# A nanobody against the charged cleft of adenylate kinase

Burying a charged group strips away its water, a cost that new polar contacts have to repay. This site poses that problem throughout, mixing lysines, arginines and acids with a glycine-rich loop and small hydrophobic patches. The target is adenylate kinase from Candidatus Woykebacteria, possibly just one domain of it, and the binder is a 125-residue nanobody.

Target sequence: MASRSVYLVFGSEGSGKTTHAKLLADYLKIPFVSSGSLIRKEIESESVIGKKFAIRSSAYVEDDLVIPFILSVLEDSKYRNGFIIEGFPRDLNQLKSLQEFLARKDLAIKKAIYVTLSESEAIRRLIQRARSDDTPDQIKARLSAYREHKKEMIDELSRSKLLLEIDNSRAKEEVFEELKNKI

Starting nanobody: EVQLQASGGGFVQPGGSLRLSCAASGYTISTYIMGWFRQAPGKEREFVSAIFPSSGGSTYYADSVKGRFTISRDNSKNTVYLQMNSLRAEDTATYYCAPRKYYGDDDGYYGYWYWGQGTQVTVSS

Backbone model:
Amino acid sequence: MASRSVYLVFGSEGSGKTTHAKLLADYLKIPFVSSGSLIRKEIESESVIGKKFAIRSSAYVEDDLVIPFILSVLEDSKYRNGFIIEGFPRDLNQLKSLQEFLARKDLAIKKAIYVTLSESEAIRRLIQRARSDDTPDQIKARLSAYREHKKEMIDELSRSKLLLEIDNSRAKEEVFEELKNKI
Amino acid sequence: EVQLQASGGGFVQPGGSLRLSCAASGYTISTYIMGWFRQAPGKEREFVSAIFPSSGGSTYYADSVKGRFTISRDNSKNTVYLQMNSLRAEDTATYYCAPRKYYGDDDGYYGYWYWGQGTQVTVSS
């Protein structure tokens, strides 16, 4: 029976996770899903759910909005044989919801790839992208909040032996060769 | 530096009208969701209205102001407006305008409202 594997890719903003997620999807010949891109598309199209995403006061979309939305996208038959997903799950509750969904589809997470980057390098990359209203202190606060928010999820993935940490402070080619060898 | 200046507040009788303005410098509002929020003393800041960047720009209103307030934008003046009609005592608050910005290209879907200085609206007989 063919493997029906799901790969998670996560990391803070500026970590370079999307680059490696796309390269891995091409290498494994499976679809790539970006939760961030899906949400942005809804906001830009001004759909009913996109307006709800856009007007919230909090930085992150609430679980009761994002979980049903992402899982409904994953019902598409193109995902039935496995996929790579980036930006979801973002916390332990989302991870548990995804695992329950995958179990019903006879799918399983094979690896959860945590793309890391030193704080100083992440700040440097984000300042280079942001032009006017991003200060180093604002960036640092967002990076710290990301780490705290993810802690329980990372601990669970590690305990389940699914976690693969990849340090992206090195050359892209070196990082991707390591990723290929360890998945 | 990005700056937002809300103005047009003041004292008004119940049933009266005010028009708030929010002029932006340091960025172009036409590509952002622009919003109005308000905060009464001792209360949390609450959503009032937003206008989306698309051609024709969809609008969105809190239930408490629907039918009385109208948001609009003038991209040539880089300014967002809030027309407030049929004002009530409960509309008394400091009003803030802000763009909605999304951060984290990799995560794509979180964002912050960037608050400028507010303008005081007081509705009293």

All structures and binding outcomes here are computed predictions, not measurements. Numbering is sequential along each chain, with no antibody scheme. Every swap is in the binder, and each trial is compared with the baseline, the best design up to that point.

## The binding loops, CDR1 to CDR3

What does Ser58Arg do in CDR2?

Result: It ranks lower. The binder's serine hydrogen-bonds to target Glu46. Arginine could in principle pair with that acid, but the variant cannot be placed reliably, so the longer side chain may not fit.

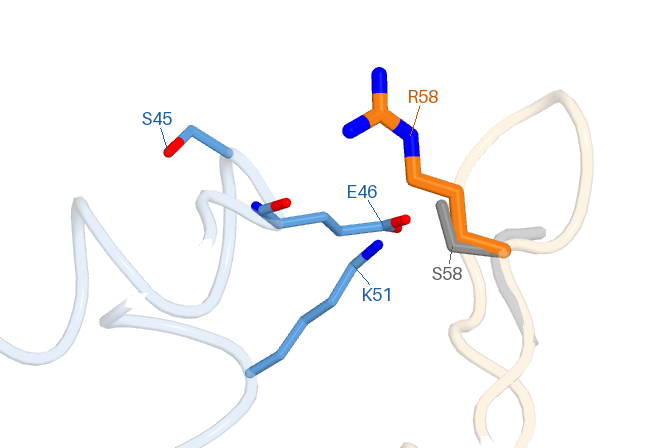
Ser58Arg laid onto the earlier pose, with the old side chain gray, the new one orange, and target Ser45, Glu46 and Lys51 blue. Dashes in these pictures mark polar contacts in a single prediction; the text counts only contacts that most of the models share.

How does Pro53Arg in CDR2 fare with Gly108Glu in CDR3?

Result: The pair ranks higher and becomes the baseline. Both old residues only graze the target. Arg53 forms a salt bridge with target Glu44 and a backbone hydrogen bond to Glu46. Glu108 pairs with target Lys150, rests against Tyr146 and bonds through its backbone to Arg90. Matching opposite charges probably helps, though neither swap can be credited separately.

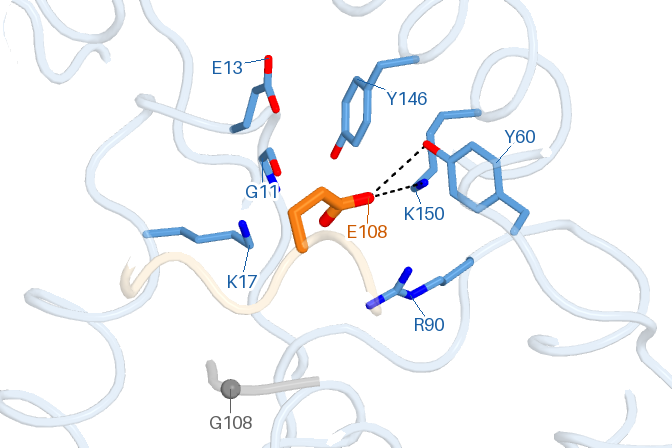
Gly108Glu near target Arg90, Tyr146 and Lys150, with the old binder laid onto the new pose.

What follows from Tyr27Asn in CDR1 with Trp113Leu in CDR3?

Result: The variant ranks far lower. It has no dependable pose. Binder Tyr27 makes no lasting contact, whereas Trp113 lies against target Ala54 and Ser57 and hydrogen-bonds to the backbone of Ala54 and Arg56. Leucine lacks both the broad ring and its NH donor, making it the likelier cause.

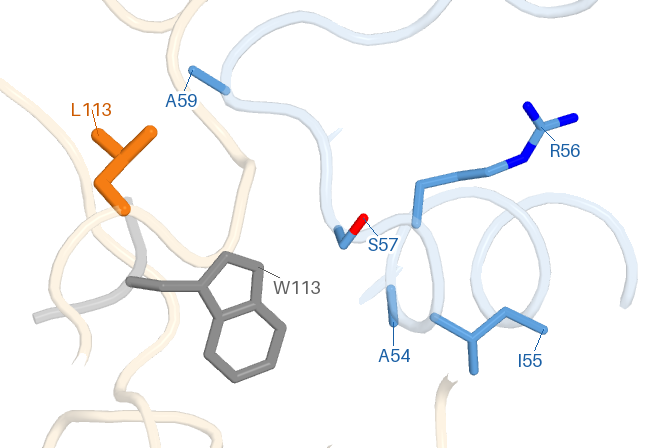
Trp113Leu beside target Ala54, Ile55, Arg56 and Ser57.

How does CDR2 respond to Phe52Arg?

Result: Binding is predicted to weaken greatly. The binder's phenylalanine sits against target Glu46, Lys51 and Ala54, and with arginine the model finds no convincing arrangement. Despite the nearby acid, this spot seems to suit a ring better than a flexible positive chain.

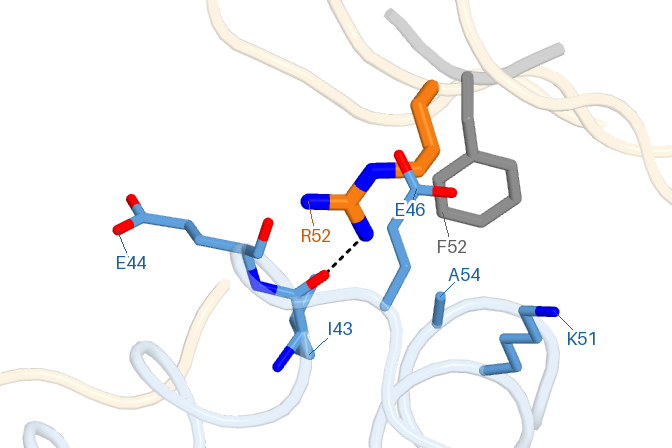
Phe52Arg among target Glu46, Lys51 and Ala54.

## The middle of CDR3 and its neighbours

What happens when CDR2's Phe52Tyr joins Tyr103Arg and Glu108Pro?

Result: The ranking is about the same, and the baseline stays. Tyr52 keeps a ring against target Glu46 and Lys51. Arg103 gains a salt bridge to target Asp134 but sits near the like charges of Arg131 and Arg142, while Pro108 gives up the bridge to Lys150. Gains and losses may cancel.

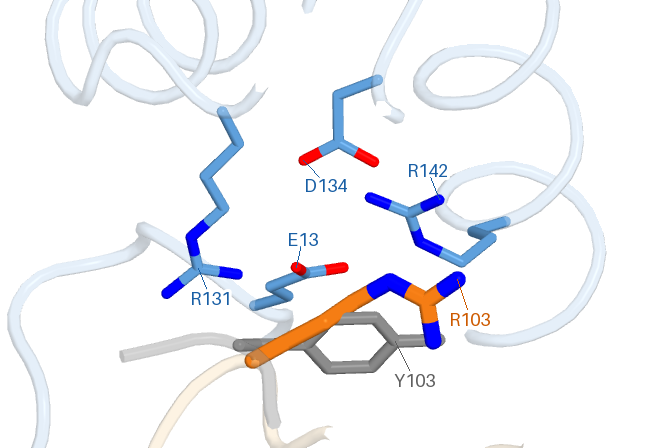
Tyr103Arg with target Glu13, Arg131, Asp134 and Arg142.

What is the effect of Tyr110Gly?

Result: This swap is predicted to strengthen binding and is carried forward. The tyrosine contacts target Gly36, Ile39, Val61 and Arg90, while glycine only brushes the helix from Gly36 to Ile43. Elsewhere, binder Asp105 reaches target Thr18, and binder Tyr60 trades contact with Ile55 for a hydrogen bond to Glu46. Removing the ring may let the loop settle better into the cleft.

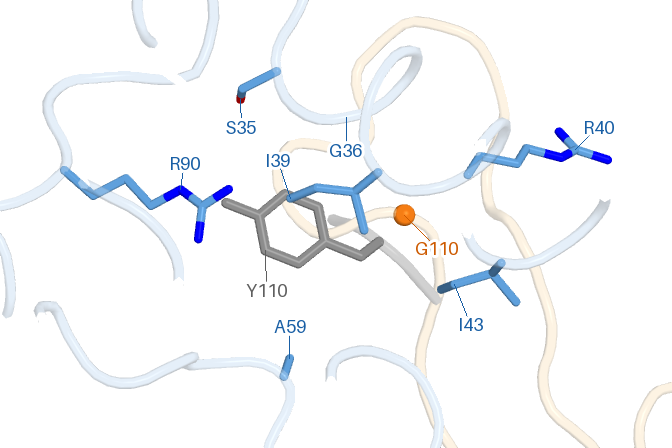
Tyr110Gly next to target Gly36, Ile39, Arg40 and Arg90.

Where do Tyr102Phe, Glu108Lys and Tyr109Leu leave the design?

Result: It ranks far lower. No trustworthy pose emerges. In the baseline, Tyr102 touches target Arg40, Tyr109 lies against target Ala59, Tyr60 and Arg90, and Glu108 bridges to both Lys17 and Lys150. A positive charge between those lysines is a plausible culprit, though the other swaps may contribute.

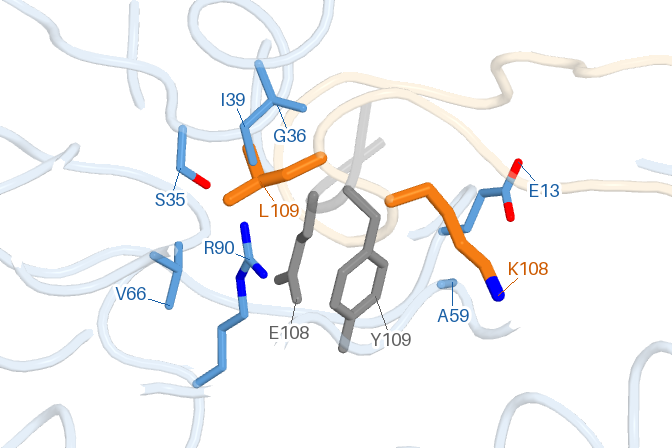
Glu108Lys and Tyr109Leu laid onto the earlier pose, near target Ser35, Ile39, Ala59 and Arg90.

## CDR3 around the target's glycine-rich loop

What comes of Asp105Asn with Asp106Tyr?

Result: Together they rank lower. Binder Asp106 hydrogen-bonds to the target backbone from Gly14 to Thr18, a phosphate-binding type of loop whose NH groups suit an anion. Tyr106 lies instead by target Ala59 and Tyr60, and Asn105 moves from Thr18 to Arg142 and Tyr146. Vacating that loop probably costs more than the new contacts return.

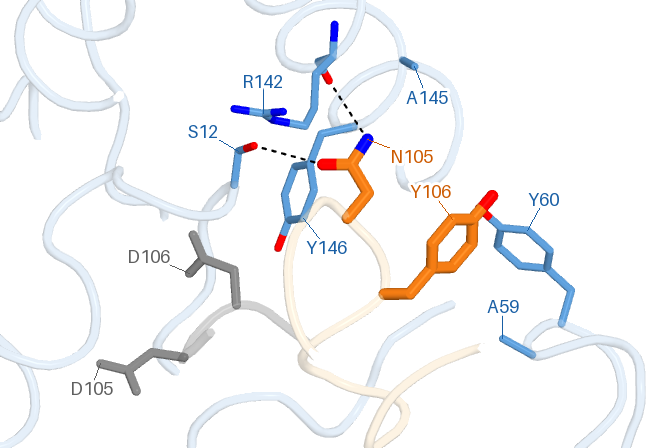
Asp105Asn and Asp106Tyr near target Ala59, Tyr60, Arg142 and Tyr146, with the old binder laid onto the new pose.

How do Tyr103Trp and Gly110Arg perform?

Result: A large weakening of binding is predicted. The pose shifts, and the ring at binder position 103 leaves target Glu13 for Arg142. Arg110 presses against target Gly36 and Ile39, close to the like charge of Arg90. Crowding and repulsion could explain this, but the tryptophan's share is unknown.

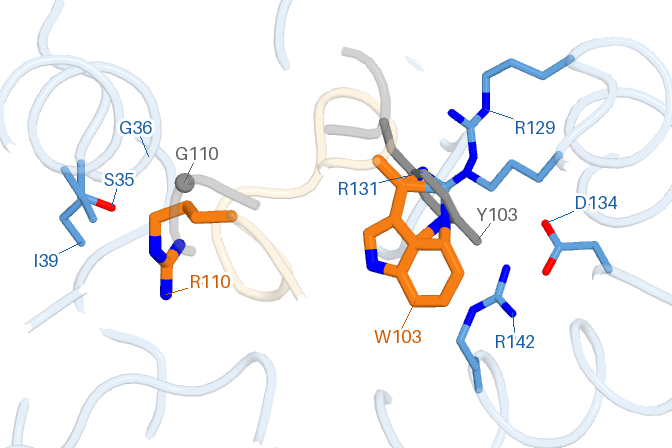
Tyr103Trp and Gly110Arg with target Gly36, Ile39 and Arg142.

What about Lys101Tyr, Tyr102Asp and Asp105Leu?

Result: The combination ranks lower. Binder position 101 has no stable contact before or after. Asp102 gains a salt bridge to target Arg40 but approaches the negative Glu44, and Leu105 loses the aspartate's hold on Thr18. The new bridge appears not to repay what is lost.

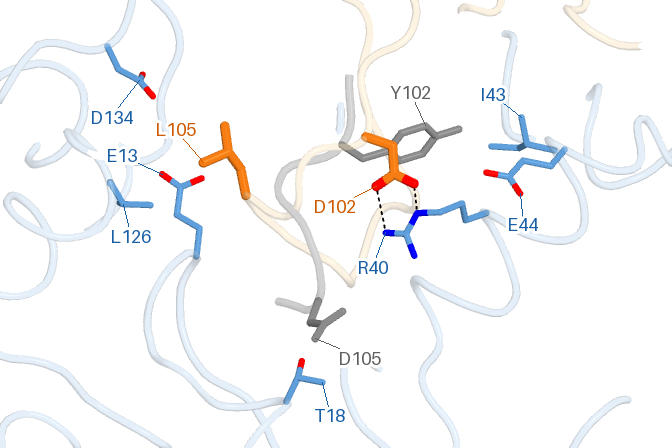
Tyr102Asp and Asp105Leu near target Thr18, Arg40 and Glu44.

How does the design fare with Phe52Tyr, Tyr103Arg and Asp106Glu?

Result: It ranks higher, and all three swaps enter the baseline. Tyr52 adds a hydrogen bond to the backbone of target Ile43. Arg103 turns a simple contact with target Glu13 into salt bridges with Glu13 and Asp134, although Arg142 is close. The longer Glu106 keeps the backbone bonds from target Gly14 to Thr18 without the aspartate's closeness to Glu86. Each change is plausibly useful, but none is isolated.

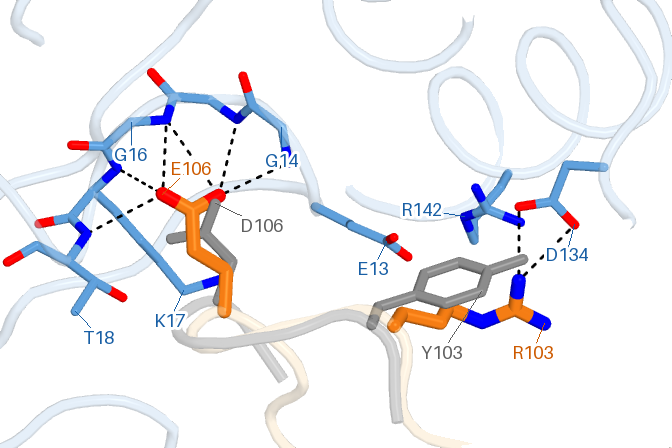
Asp106Glu and Tyr103Arg with target Glu13 to Thr18, Asp134 and Arg142.

## CDR3 from position 106 to 114

What does Glu108Pro do by itself?

Result: It is predicted to weaken binding. Proline makes backbone bonds to target Ser35 and Gly36, but cannot replace the glutamate's bridges to Lys17 and Lys150 or its hydrogen bond to Tyr146. Binder Glu106 also loses its bonds to target Gly14 and Ser15. This supports the idea that the other swaps offset proline in its earlier trial.

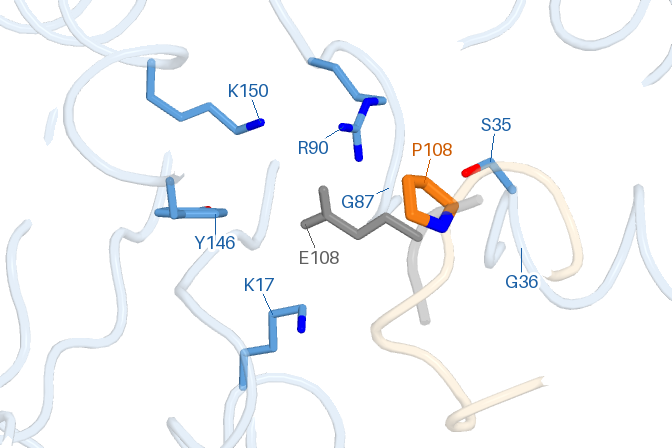
Glu108Pro among target Lys17, Ser35, Tyr146 and Lys150.

What if Glu108Pro is paired with Tyr114Arg?

Result: This variant ranks lower too. Where Tyr114 simply touches target Asp133, Arg114 forms salt bridges with Asp133 and Asp134. These seem insufficient to cover Pro108's lost lysine partners and Glu106's lost bonds to target Ser15 and Gly16.

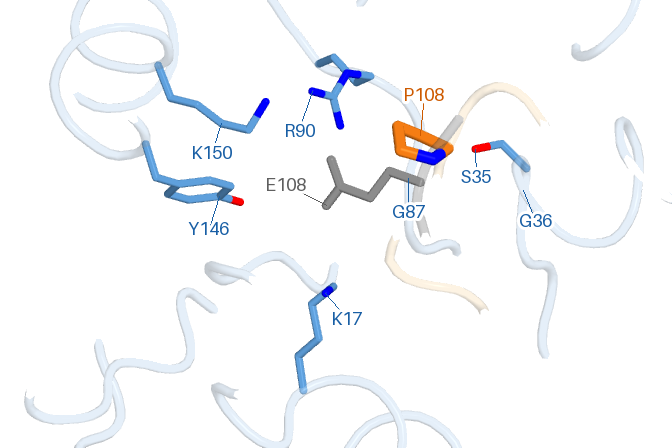
Glu108Pro in this paired variant, with target Lys17, Gly36, Arg90 and Lys150.

What difference does Gly110Ala make?

Result: The design ranks lower. The added methyl rests against target Gly36, Ile39 and Arg40, while binder Glu108 loses its packing against Lys17 and its backbone bond to Ser35. As with tyrosine and arginine here, a side chain seems to hinder the loop's fit, through bulk or reduced backbone freedom.

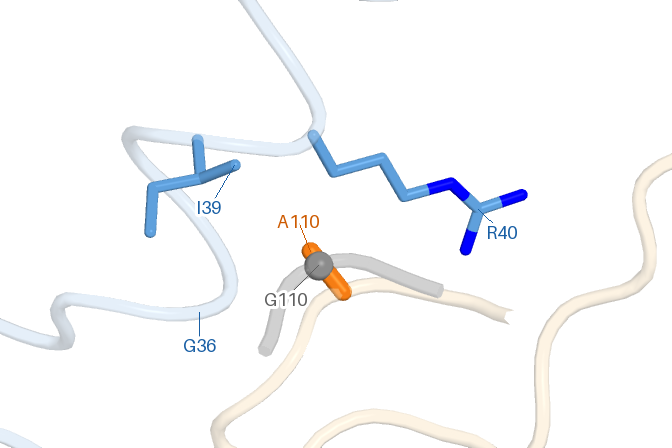
Gly110Ala against target Gly36, Ile39 and Arg40.

How does Asp107Asn combine with Glu108Pro and Tyr114Arg?

Result: The trio ranks far lower. Binder position 107 goes from grazing target Gly36 to grazing Ala59, and Arg114 pairs with Asp133. Pro108 touches only target Arg90, and Glu106 loses its bonds from Gly14 to Gly16. The drop is larger than without Asp107Asn, so the aspartate may supply useful charge or loop shape that its slight contact does not reveal.

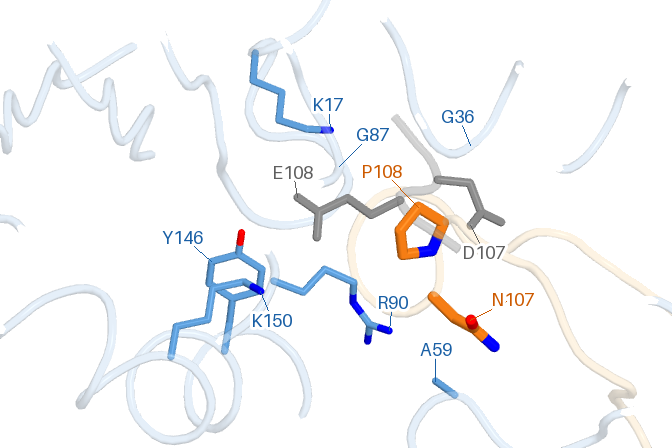
Asp107Asn and Glu108Pro near target Gly36, Ala59 and Arg90.

What is the outcome of CDR1's Ile33Thr with Glu106Asp and Glu108Gly?

Result: Predicted binding weakens sharply. Binder position 33 loses a faint contact with target Ile43 and Glu44, and Gly108 has no side chain to offer the lysines. Asp106 shifts toward target Ser34, Ser35, Gly36 and the negative Glu86. Aspartate occupies the glycine-rich loop in an earlier baseline, so its shorter reach is unlikely to be the whole explanation.

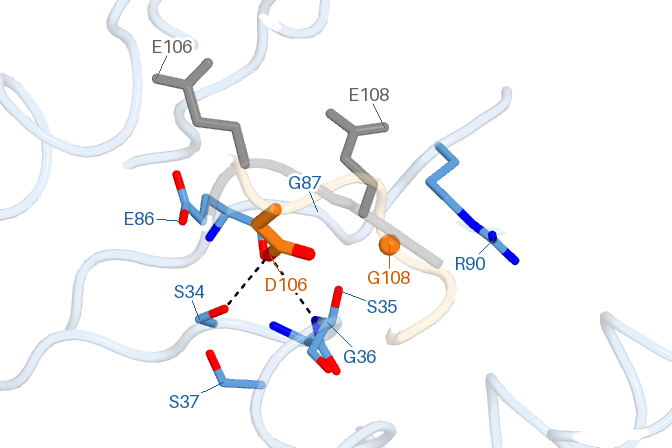
Glu106Asp and Glu108Gly near target Ser34, Ser35, Gly36 and Glu86.

What does Tyr114Arg do by itself?

Result: The ranking is essentially unchanged, and the baseline is retained. Like the tyrosine, the arginine touches target Asp133, this time without a salt bridge. The pairing seen in the combined trials therefore looks dependent on context.

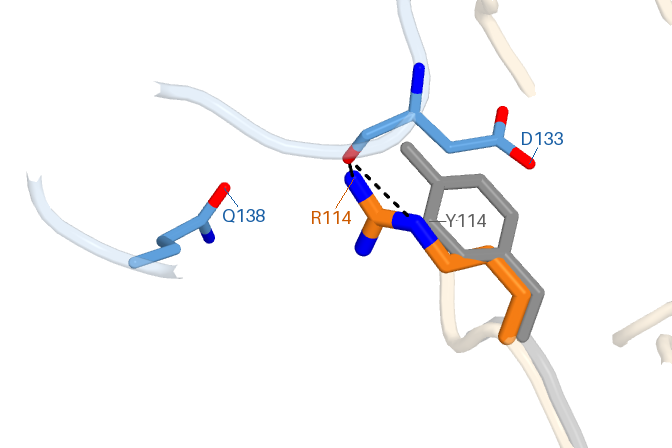
Tyr114Arg beside target Asp133 and Gln138.

## The whole interface

The best design carries Phe52Tyr, Pro53Arg, Tyr103Arg, Asp106Glu, Gly108Glu and Tyr110Gly. It ranks far higher than the start, and its modelled interface is moderately confident.

Final nanobody: EVQLQASGGGFVQPGGSLRLSCAASGYTISTYIMGWFRQAPGKEREFVSAIYRSSGGSTYYADSVKGRFTISRDNSKNTVYLQMNSLRAEDTATYYCAPRKYRGDEDEYGGYWYWGQGTQVTVSS

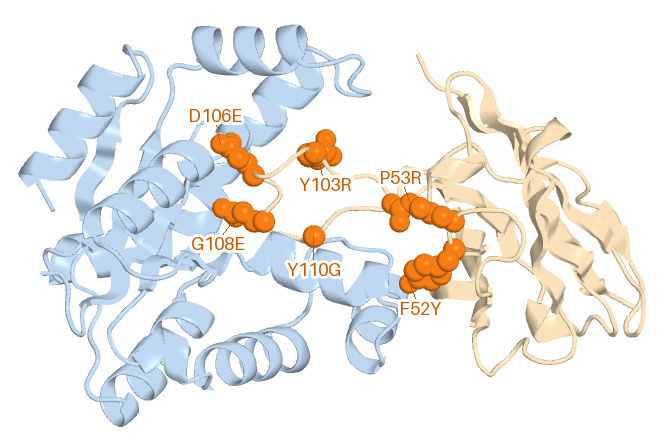
The final complex, with the target pale blue, the binder pale orange and the side chains that differ from the start as orange spheres.

The predictions favor an acidic CDR3 reaching into the cleft. Binder position 106 calls for a carboxylate against the target backbone from Gly14 to Thr18, and position 108 for a glutamate between Lys17 and Lys150. Glycine is preferred at 110, beside the target's Gly36 helix. These two glycine and glutamate preferences at 110 and 108 each have support from single swaps.

Around that core, the models favor a ring at binder position 52 and the small polar serine at 58, both by target Glu46. Arginines at 53 and 103 meet target Glu44 and the Glu13–Asp134 pair, and Trp113 covers Ala54 and Ser57, although these positions are tested only in combinations.

The predictions argue against arginine at binder positions 52 or 58, any added bulk at 110, and removing the negative charges from 106 to 108. A new salt bridge at the edge is unlikely to make up for disturbing those acids.